The target is a domain of a secreted protein, built largely from helices, and the binder is a nanobody, a single antibody domain of 114 residues. Residues are numbered sequentially along each chain as shown, so nanobody positions do not follow an antibody numbering scheme. The structures described here are computed models, and whether a mutation raises, lowers or preserves binding is also judged computationally; neither was measured in an experiment.

Target sequence: MLASSHRKGRPLVIFLGNYQLTCHAVKGDTPAHGWVAGWDIAQIGIGRGANLAGAALSSTFPDHRSAMAAARIAGMVTLEAMHAKAQEQREYA

Starting nanobody: QVQLQESGGGLVQAGGSLRLSCAASGSTFRIKAMGWYRQAPGKQREFVAISYGSDNLDAGSVKGRFTISRDNAKNTVYLQMNSLEPEDTAVYYCNVLTSSGNYWGQGTQVTVSA

This is the structural model for those sequences.
């Protein structure tokens, strides 16, 4: 038995340039599965709102804090790369 | 394009210590984060610790016993494991996140005897 009210938890949202990173963690259906986590990136202000990037993490996590932090780190690697590429194009365009 | 070499595993009695190392080679300038995961027999691979920039994070289950550290000049990440318990027995994997990919080591066995 596990508290079902913690299935999704509160998402973590981070902004960098014109991009928004959202991270989420979900407790698995059984205690043996622990927590799973993922992240996605969207461009701010685009009317079509499609995700530009995202992934589910391939490992489990023994607690919500570590699941969310791992998702944040994995998502930030992509977010920083997208932001840097956008700045590079603007400077030399 | 990144290759990983793990070392430092072995057999140790409960209460003992081990230090794992993982050296990265190849296109190392793209490395953003380095970390450790573990997989015990019959279980899914689980997170242990990760280093990203100046931030270090560990799983709550190993807090206070395991310490991750990183030597950027050598592109090497370490896991200092103290106060080992039989429940820590697992294959420990190095993981590296780059701007273009996610890389895994071959694993090193850690066995903690009662």
């Amino acid at each position: 038995m596990l508290a079902s009210s913690h299935r999704k938890g509160r998402p973590l949202v981070i902004f960098l340039g014109n991009y928004q990173l959202t991270c989420h963690a979900v407790k698995g259906d059984t205690p043996a599965h622990g927590w799973v986590a993922g992240w996605d990136i969207a461009q701010i202000g685009i009317g079509r709102g499609a995700n530009l990037a995202g992934a589910a993490l391939s490992s489990t996590f023994p607690d919500h804090r570590s699941a969310m932090a791992a998702a944040r780190i994995a998502g930030m690697v992509t977010l920083e790369a997208m932001h840097a590429k956008a700045q590079e194009q603007r400077e030399y365009a | 394009q990144v290759q990983l070499q793990e070392s430092g595993g072995g057999l140790v009695q409960a209460g003992g210590s081990l230090r794992l190392s993982c050296a990265a080679s190849g296109s190392t300038f793209r490395i953003k984060a380095m970390g450790w995961y573990r997989q015990a027999p019959g279980k899914q691979r689980e997170f242990v610790a990760i280093s990203y920039g100046s931030d270090n994070l560990d799983a709550g289950s190993v807090k206070g016993r395991f310490t991750i550290s990183r030597d950027n000049a050598k592109n090497t990440v370490y896991l200092q494991m103290n106060s080992l318990e039989p429940e820590d027995t697992a294959v420990y994997y190095c993981n590296v996140l780059t701007s273009s990919g996610n890389y895994w080591g071959q694993g090193t066995q850690v066995t903690v005897s009662a």

The site combines a helical face with a neighbouring loop. The target's helices contribute I73, A74, M76, V77, E80 and A81, with A69 and R72 nearby and E88 further along. Its loop runs from S58 to D63 and includes F61 and P62. The site is therefore partly greasy and partly charged.

The starting nanobody meets the helical face with its three variable loops. In CDR1, K32 lies against target V77. In CDR2, I50 and Y52 cover target I73, Y52 also touches M76, and L57 rests on A69. In CDR3, L97 sits against A74 and V77. The target's loop is held mostly by the nanobody framework: R45 and F47 form backbone hydrogen bonds with T60, F47 also packs against F61 and S66, and A59 and S61 lie against P62.

Trial 1 combines D58V and L97E, and the pair ranks worse than the baseline, which stays unchanged. In the baseline, nanobody D58 in CDR2 makes a backbone hydrogen bond to target R65, while L97 in CDR3 packs on A74 and V77. The model settles on no reliable placement for either new side chain. A likely problem is the charge that L97E brings to a nonpolar patch, though the two mutations are not separated.

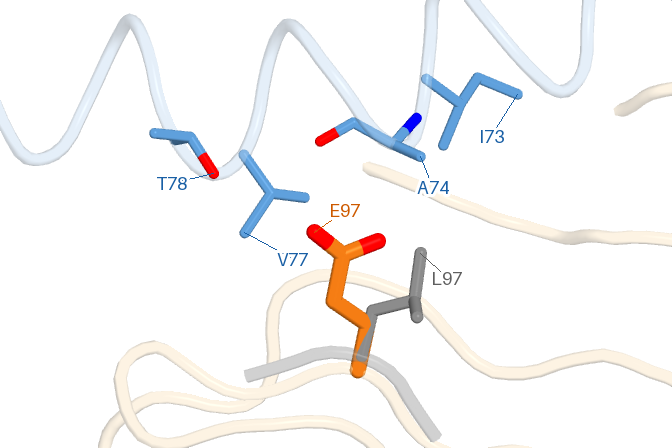
L97E laid onto the earlier pose, near target I73, A74, V77 and T78; the old side chain is gray, the new one orange and the target blue. Throughout, dashed lines are the polar contacts of just the one model drawn; the discussion ignores those that don't recur across predictions.

Trial 2 makes the mutation F29E in CDR1, and it is predicted to diminish binding, so the baseline stands. F29 has no lasting contact with the target, and E29 gains no dependable one. The contacts therefore do not explain the result.

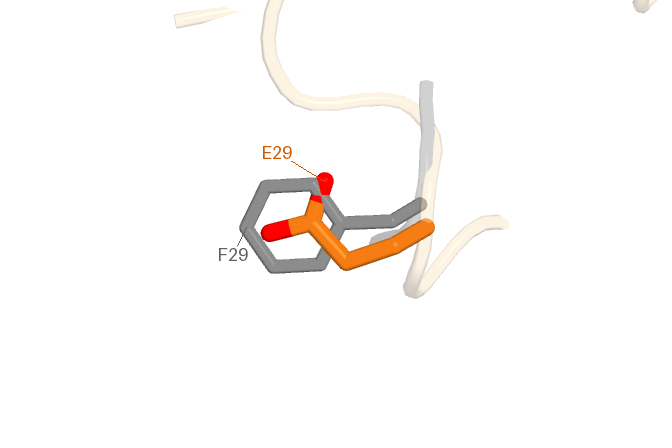
F29E in CDR1, with no target residue close enough to be drawn.

Trial 3 tests A33Y, also in CDR1, and the mutation is predicted to be harmful; the baseline is kept. The small A33 only grazes target I73. Y33 is far bulkier, and its position cannot be modelled with confidence. Its size is a plausible reason for the poorer result, since the baseline has a small residue here beside the helix.

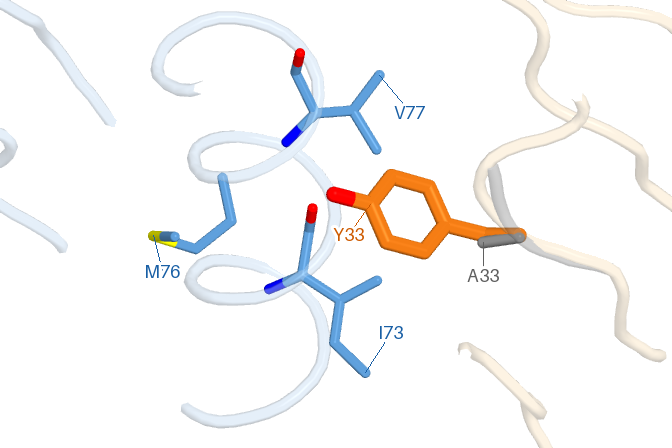
A33Y laid onto the earlier pose, beside target I73, M76 and V77.

Trial 4 replaces one aromatic residue with another, Y52W in CDR2. It ranks worse, and the baseline does not change. Y52 packs on target I73 and M76, whereas W52 has no trustworthy position in the model. Tryptophan keeps the aromatic character but is larger and lacks tyrosine's hydroxyl, so aromaticity alone does not appear to be enough.

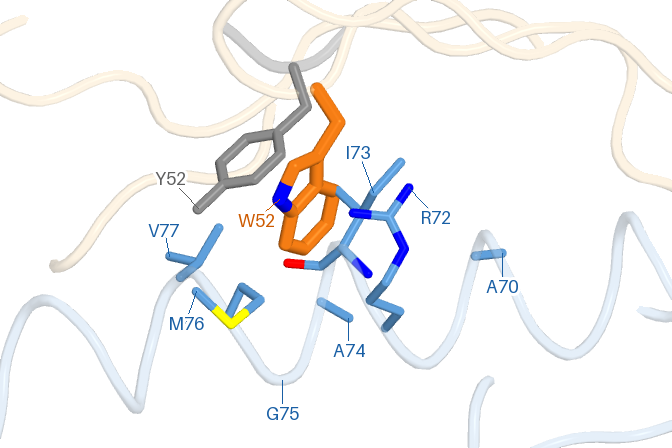
Y52W laid onto the earlier pose, over the target helix around I73, M76 and V77.

Trial 5 pairs Y52R with S99A, and together they are predicted to be damaging; the baseline remains. Y52 covers I73 and M76 on the target, while S99 in CDR3 makes only slight contact with V77 and A81. Neither replacement is placed reliably. Arginine swaps an aromatic ring for a charged chain over nonpolar residues, which may contribute, but the share of S99A is unknown.

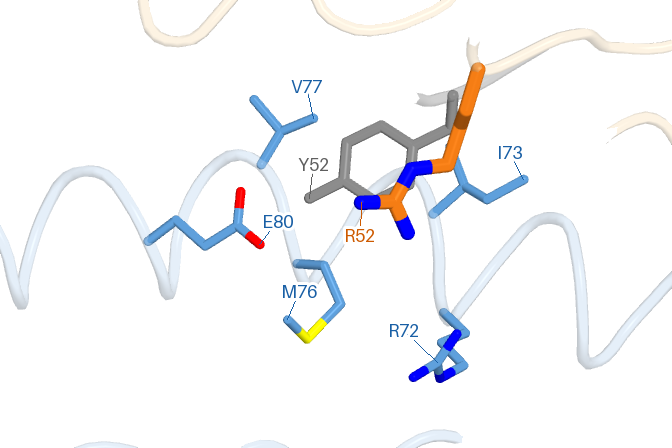
Y52R facing target R72, I73, M76, V77 and E80.

Trial 6 introduces Y52L, and the mutation is predicted to diminish binding, leaving the baseline in place. Leucine is nonpolar, as the neighbouring target residues I73 and M76 largely are, yet the model does not fix its position. It has neither the ring nor the hydroxyl of tyrosine, and that loss may outweigh its greasy character.

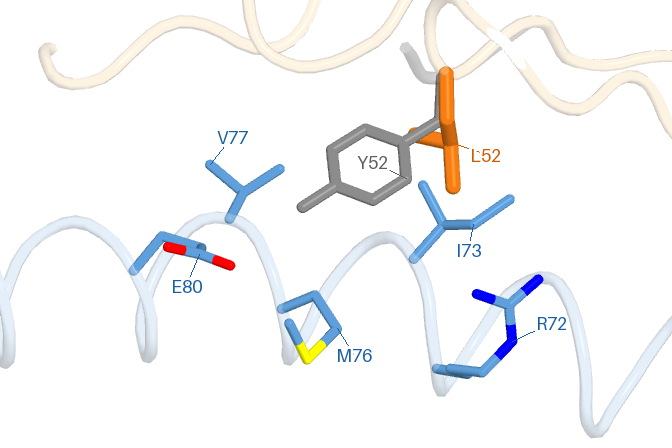
Y52L laid onto the earlier pose, near target I73, M76, V77 and E80.

Trial 7 moves to the target's loop with A59D, at the end of CDR2. The mutation ranks worse, and the baseline is retained. A59 packs its small nonpolar side chain against target P62; D59 has no clear modelled position. Placing a negative charge against a proline probably forfeits that simple contact.

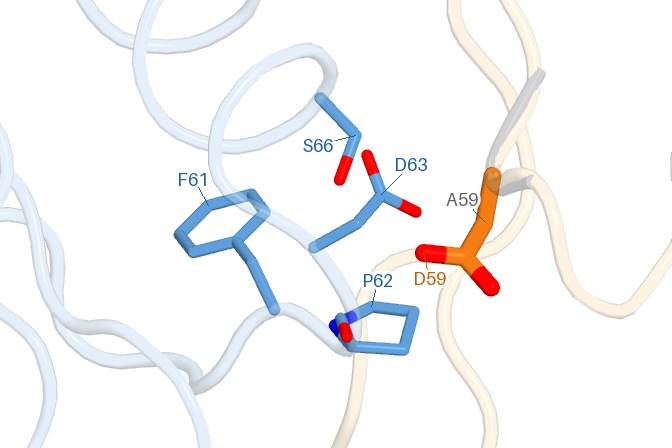
A59D laid onto the earlier pose, near target F61, P62, D63 and S66.

Trial 8 changes CDR1 through K32Y, which is predicted to be harmful, so the baseline holds. K32 lies along target V77, and the model is unsure where Y32 would go. The mutation removes a flexible, positively charged chain, a possible cost at a site that also contains acidic residues.

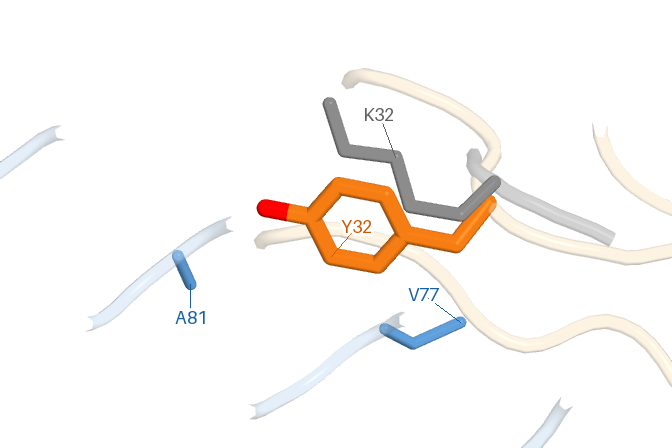
K32Y laid onto the earlier pose, beside target V77 and A81.

Trial 9 brings together L97Q and S99P in CDR3, and the pair ranks far better, becoming the new baseline. Q97 still packs on target A74 but gives up the V77 contact that L97 made. P99 now packs on V77 and A81, which S99 only brushed. The gain may come from shifting the nonpolar contact from position 97 to 99, but the trial cannot credit either mutation alone.

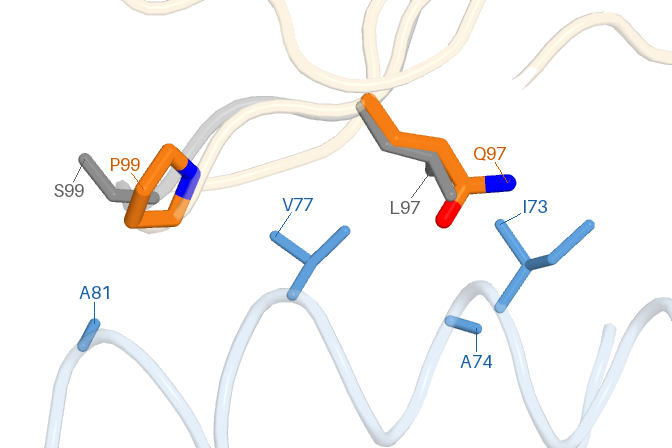
L97Q and S99P in CDR3, against target I73, A74, V77 and A81.

Trial 10 makes the mutation N102L near the end of CDR3, and it is predicted to be strongly damaging; the trial 9 design remains the baseline. Neither N102 nor L102 has a steady contact with the target. The interface offers no explanation, and an effect within the nanobody itself is only a possibility.

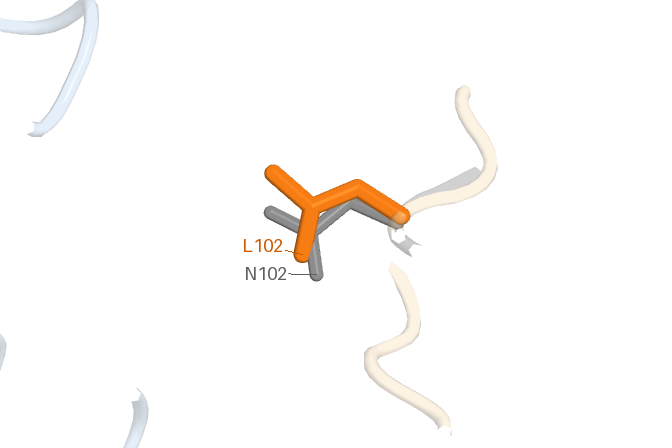
N102L in CDR3, with no target residue close enough to be drawn.

Trial 11 returns to CDR2 with Y52I, which ranks far worse and is not carried forward. In this baseline Y52 packs on target I73, while I52 cannot be located with confidence. Like leucine, isoleucine is nonpolar but has no ring or hydroxyl, so the result again suggests that grease alone does not replace tyrosine.

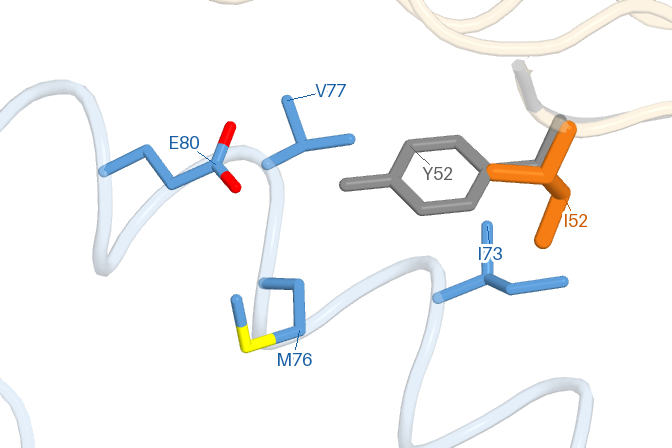
Y52I laid onto the earlier pose, near target I73, M76, V77 and E80.

Trial 12 tests Q97V, and the mutation is predicted to diminish binding by a large margin; Q97 stays in the baseline. V97 packs on both A74 and V77 of the target, where Q97 touches only A74. K32 also gains a salt bridge with E80, but loses its packing on V77, and S61 no longer packs on P62. Those losses may matter, yet the contacts do not fully account for so large a drop.

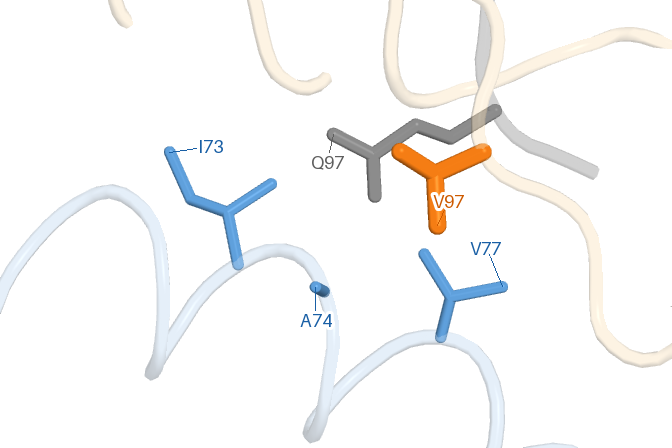
Q97V in CDR3, facing target I73, A74 and V77.

Trial 13 joins I50Y and Y52N in CDR2, and the combination is predicted to be highly damaging, so the baseline is unchanged. Both original residues pack on target I73, and neither replacement has a dependable modelled position. Together the mutations replace a nonpolar residue with a bulkier aromatic one and an aromatic residue with a small polar one, probably disturbing the cover over I73. Their effects cannot be divided.

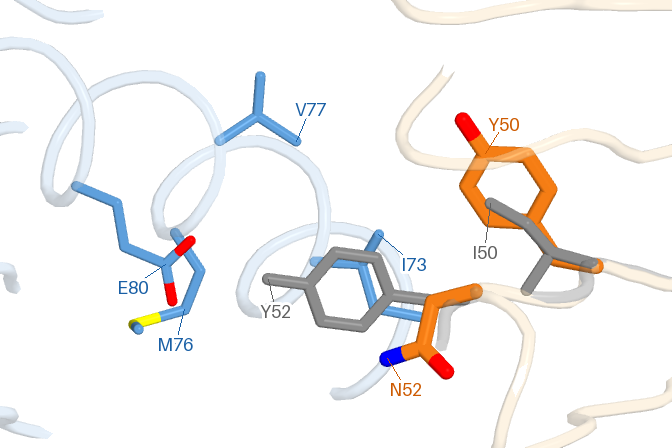
I50Y and Y52N laid onto the earlier pose, near target I73, M76, V77 and E80.

Trial 14 makes the mutation P99L in CDR3, which is predicted to boost binding and gives a new baseline. P99 packs on target V77 and A81; L99 packs on E80 and A81 instead. K32 gains a salt bridge with E80, and R45 a hydrogen bond to S59, while Q97 loses its packing on A74. Leucine's longer, more flexible side chain may suit this patch better than proline.

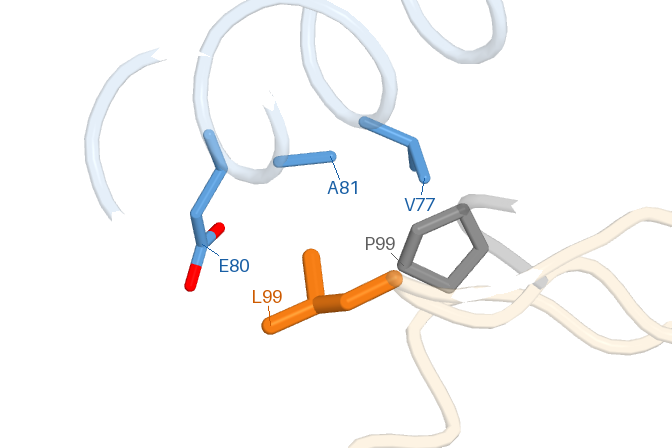
P99L in CDR3, against target V77, E80 and A81.

Trial 15 exchanges similar residues in CDR2, L57I. The mutation is predicted to be advantageous and enters the baseline. L57 packs on target S66 and A69, whereas I57 keeps only A69. Elsewhere, Y52 gains a hydrogen bond to E80 and D55 a salt bridge with R72. These new polar contacts plausibly outweigh the lost one.

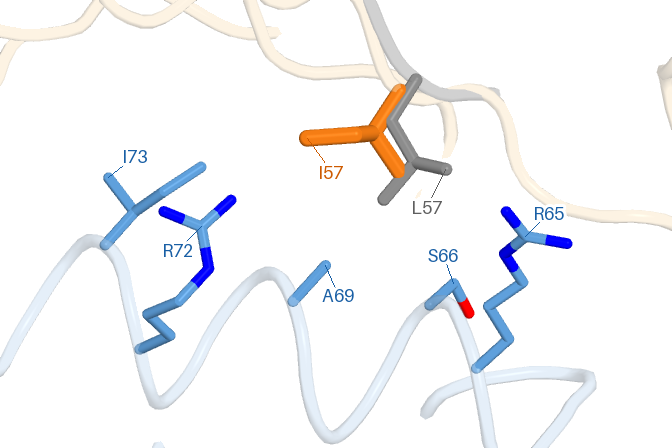
L57I in CDR2, near target R65, S66, A69, R72 and I73.

Trial 16 combines A33M with I50K, and the pair ranks far worse; the baseline keeps A33 and I50. A33 barely reaches target I73, while I50 packs on it. Neither M33 nor K50 is positioned reliably. Putting lysine's charge where isoleucine met a nonpolar residue is a likely handicap, though the larger M33 may also contribute.

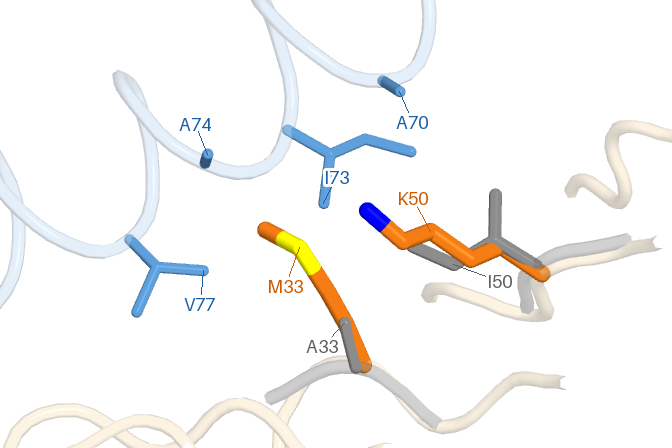
A33M and I50K laid onto the earlier pose, near target A70, I73, A74 and V77.

Trial 17 pairs K32Y with T98W, and together they are predicted to be severely harmful, so they are rejected. Y32 still packs on target V77 but cannot keep the salt bridge that K32 makes with E80. W98 touches V77 no more firmly than T98 did, and L99 loses its packing on E80. Loss of the positive charge is a reasonable partial explanation, with the role of T98W unresolved.

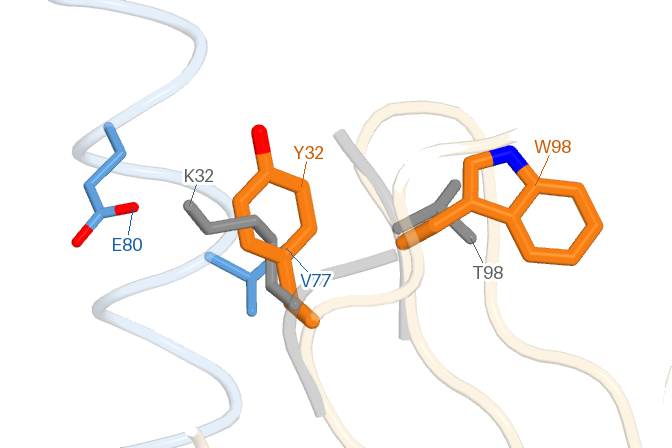
K32Y and T98W, facing target V77 and E80.

The best design overall is the one from trial 15, which carries L57I, L97Q and S99L relative to the start and is predicted to be far better than it.

Best nanobody: QVQLQESGGGLVQAGGSLRLSCAASGSTFRIKAMGWYRQAPGKQREFVAISYGSDNIDAGSVKGRFTISRDNAKNTVYLQMNSLEPEDTAVYYCNVQTLSGNYWGQGTQVTVSA

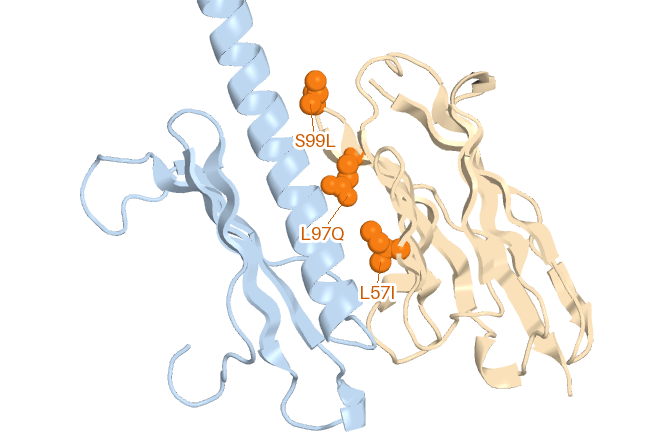
The whole modelled complex, with the target pale blue, the nanobody pale orange and the side chains that differ from the start as orange spheres.

What this target wants, as far as the predictions favor, is a nonpolar core with well-placed polar contacts around it. At nanobody position 52, tyrosine is the clearest preference: it covers I73 and V77 and hydrogen-bonds to E80 in the best model, and every substitute tried there ranks worse, although R and N were tested only alongside other mutations. Position 50 favors isoleucine against I73, with the caution that Y and K were also tried only in pairs. Position 33 is best left small, though M was tried there only in a pair.

Position 32 favors lysine, which can both lie along V77 and pair with E80. That salt bridge is not sufficient by itself, since it also appears with the damaging Q97V. In the best model R30 pairs with E88 and D55 with R72, so these charges are worth keeping, though neither nanobody residue was tested directly.

In CDR3, leucine at 99 is favored over proline, resting on E80 and A81. Glutamine at 97 is favored over valine even though valine makes more nonpolar contact, a warning against judging a mutation by packing alone. At 57, isoleucine is preferred to leucine.

Toward the target's loop, a small nonpolar residue at 59 suits P62, and an acid there is best avoided. R45 and F47 hold the S58 to F61 stretch in the model and are sensible to preserve, though untested. F29 and N102 also merit caution: they lack steady target contacts, yet the mutations tried there are predicted to be harmful.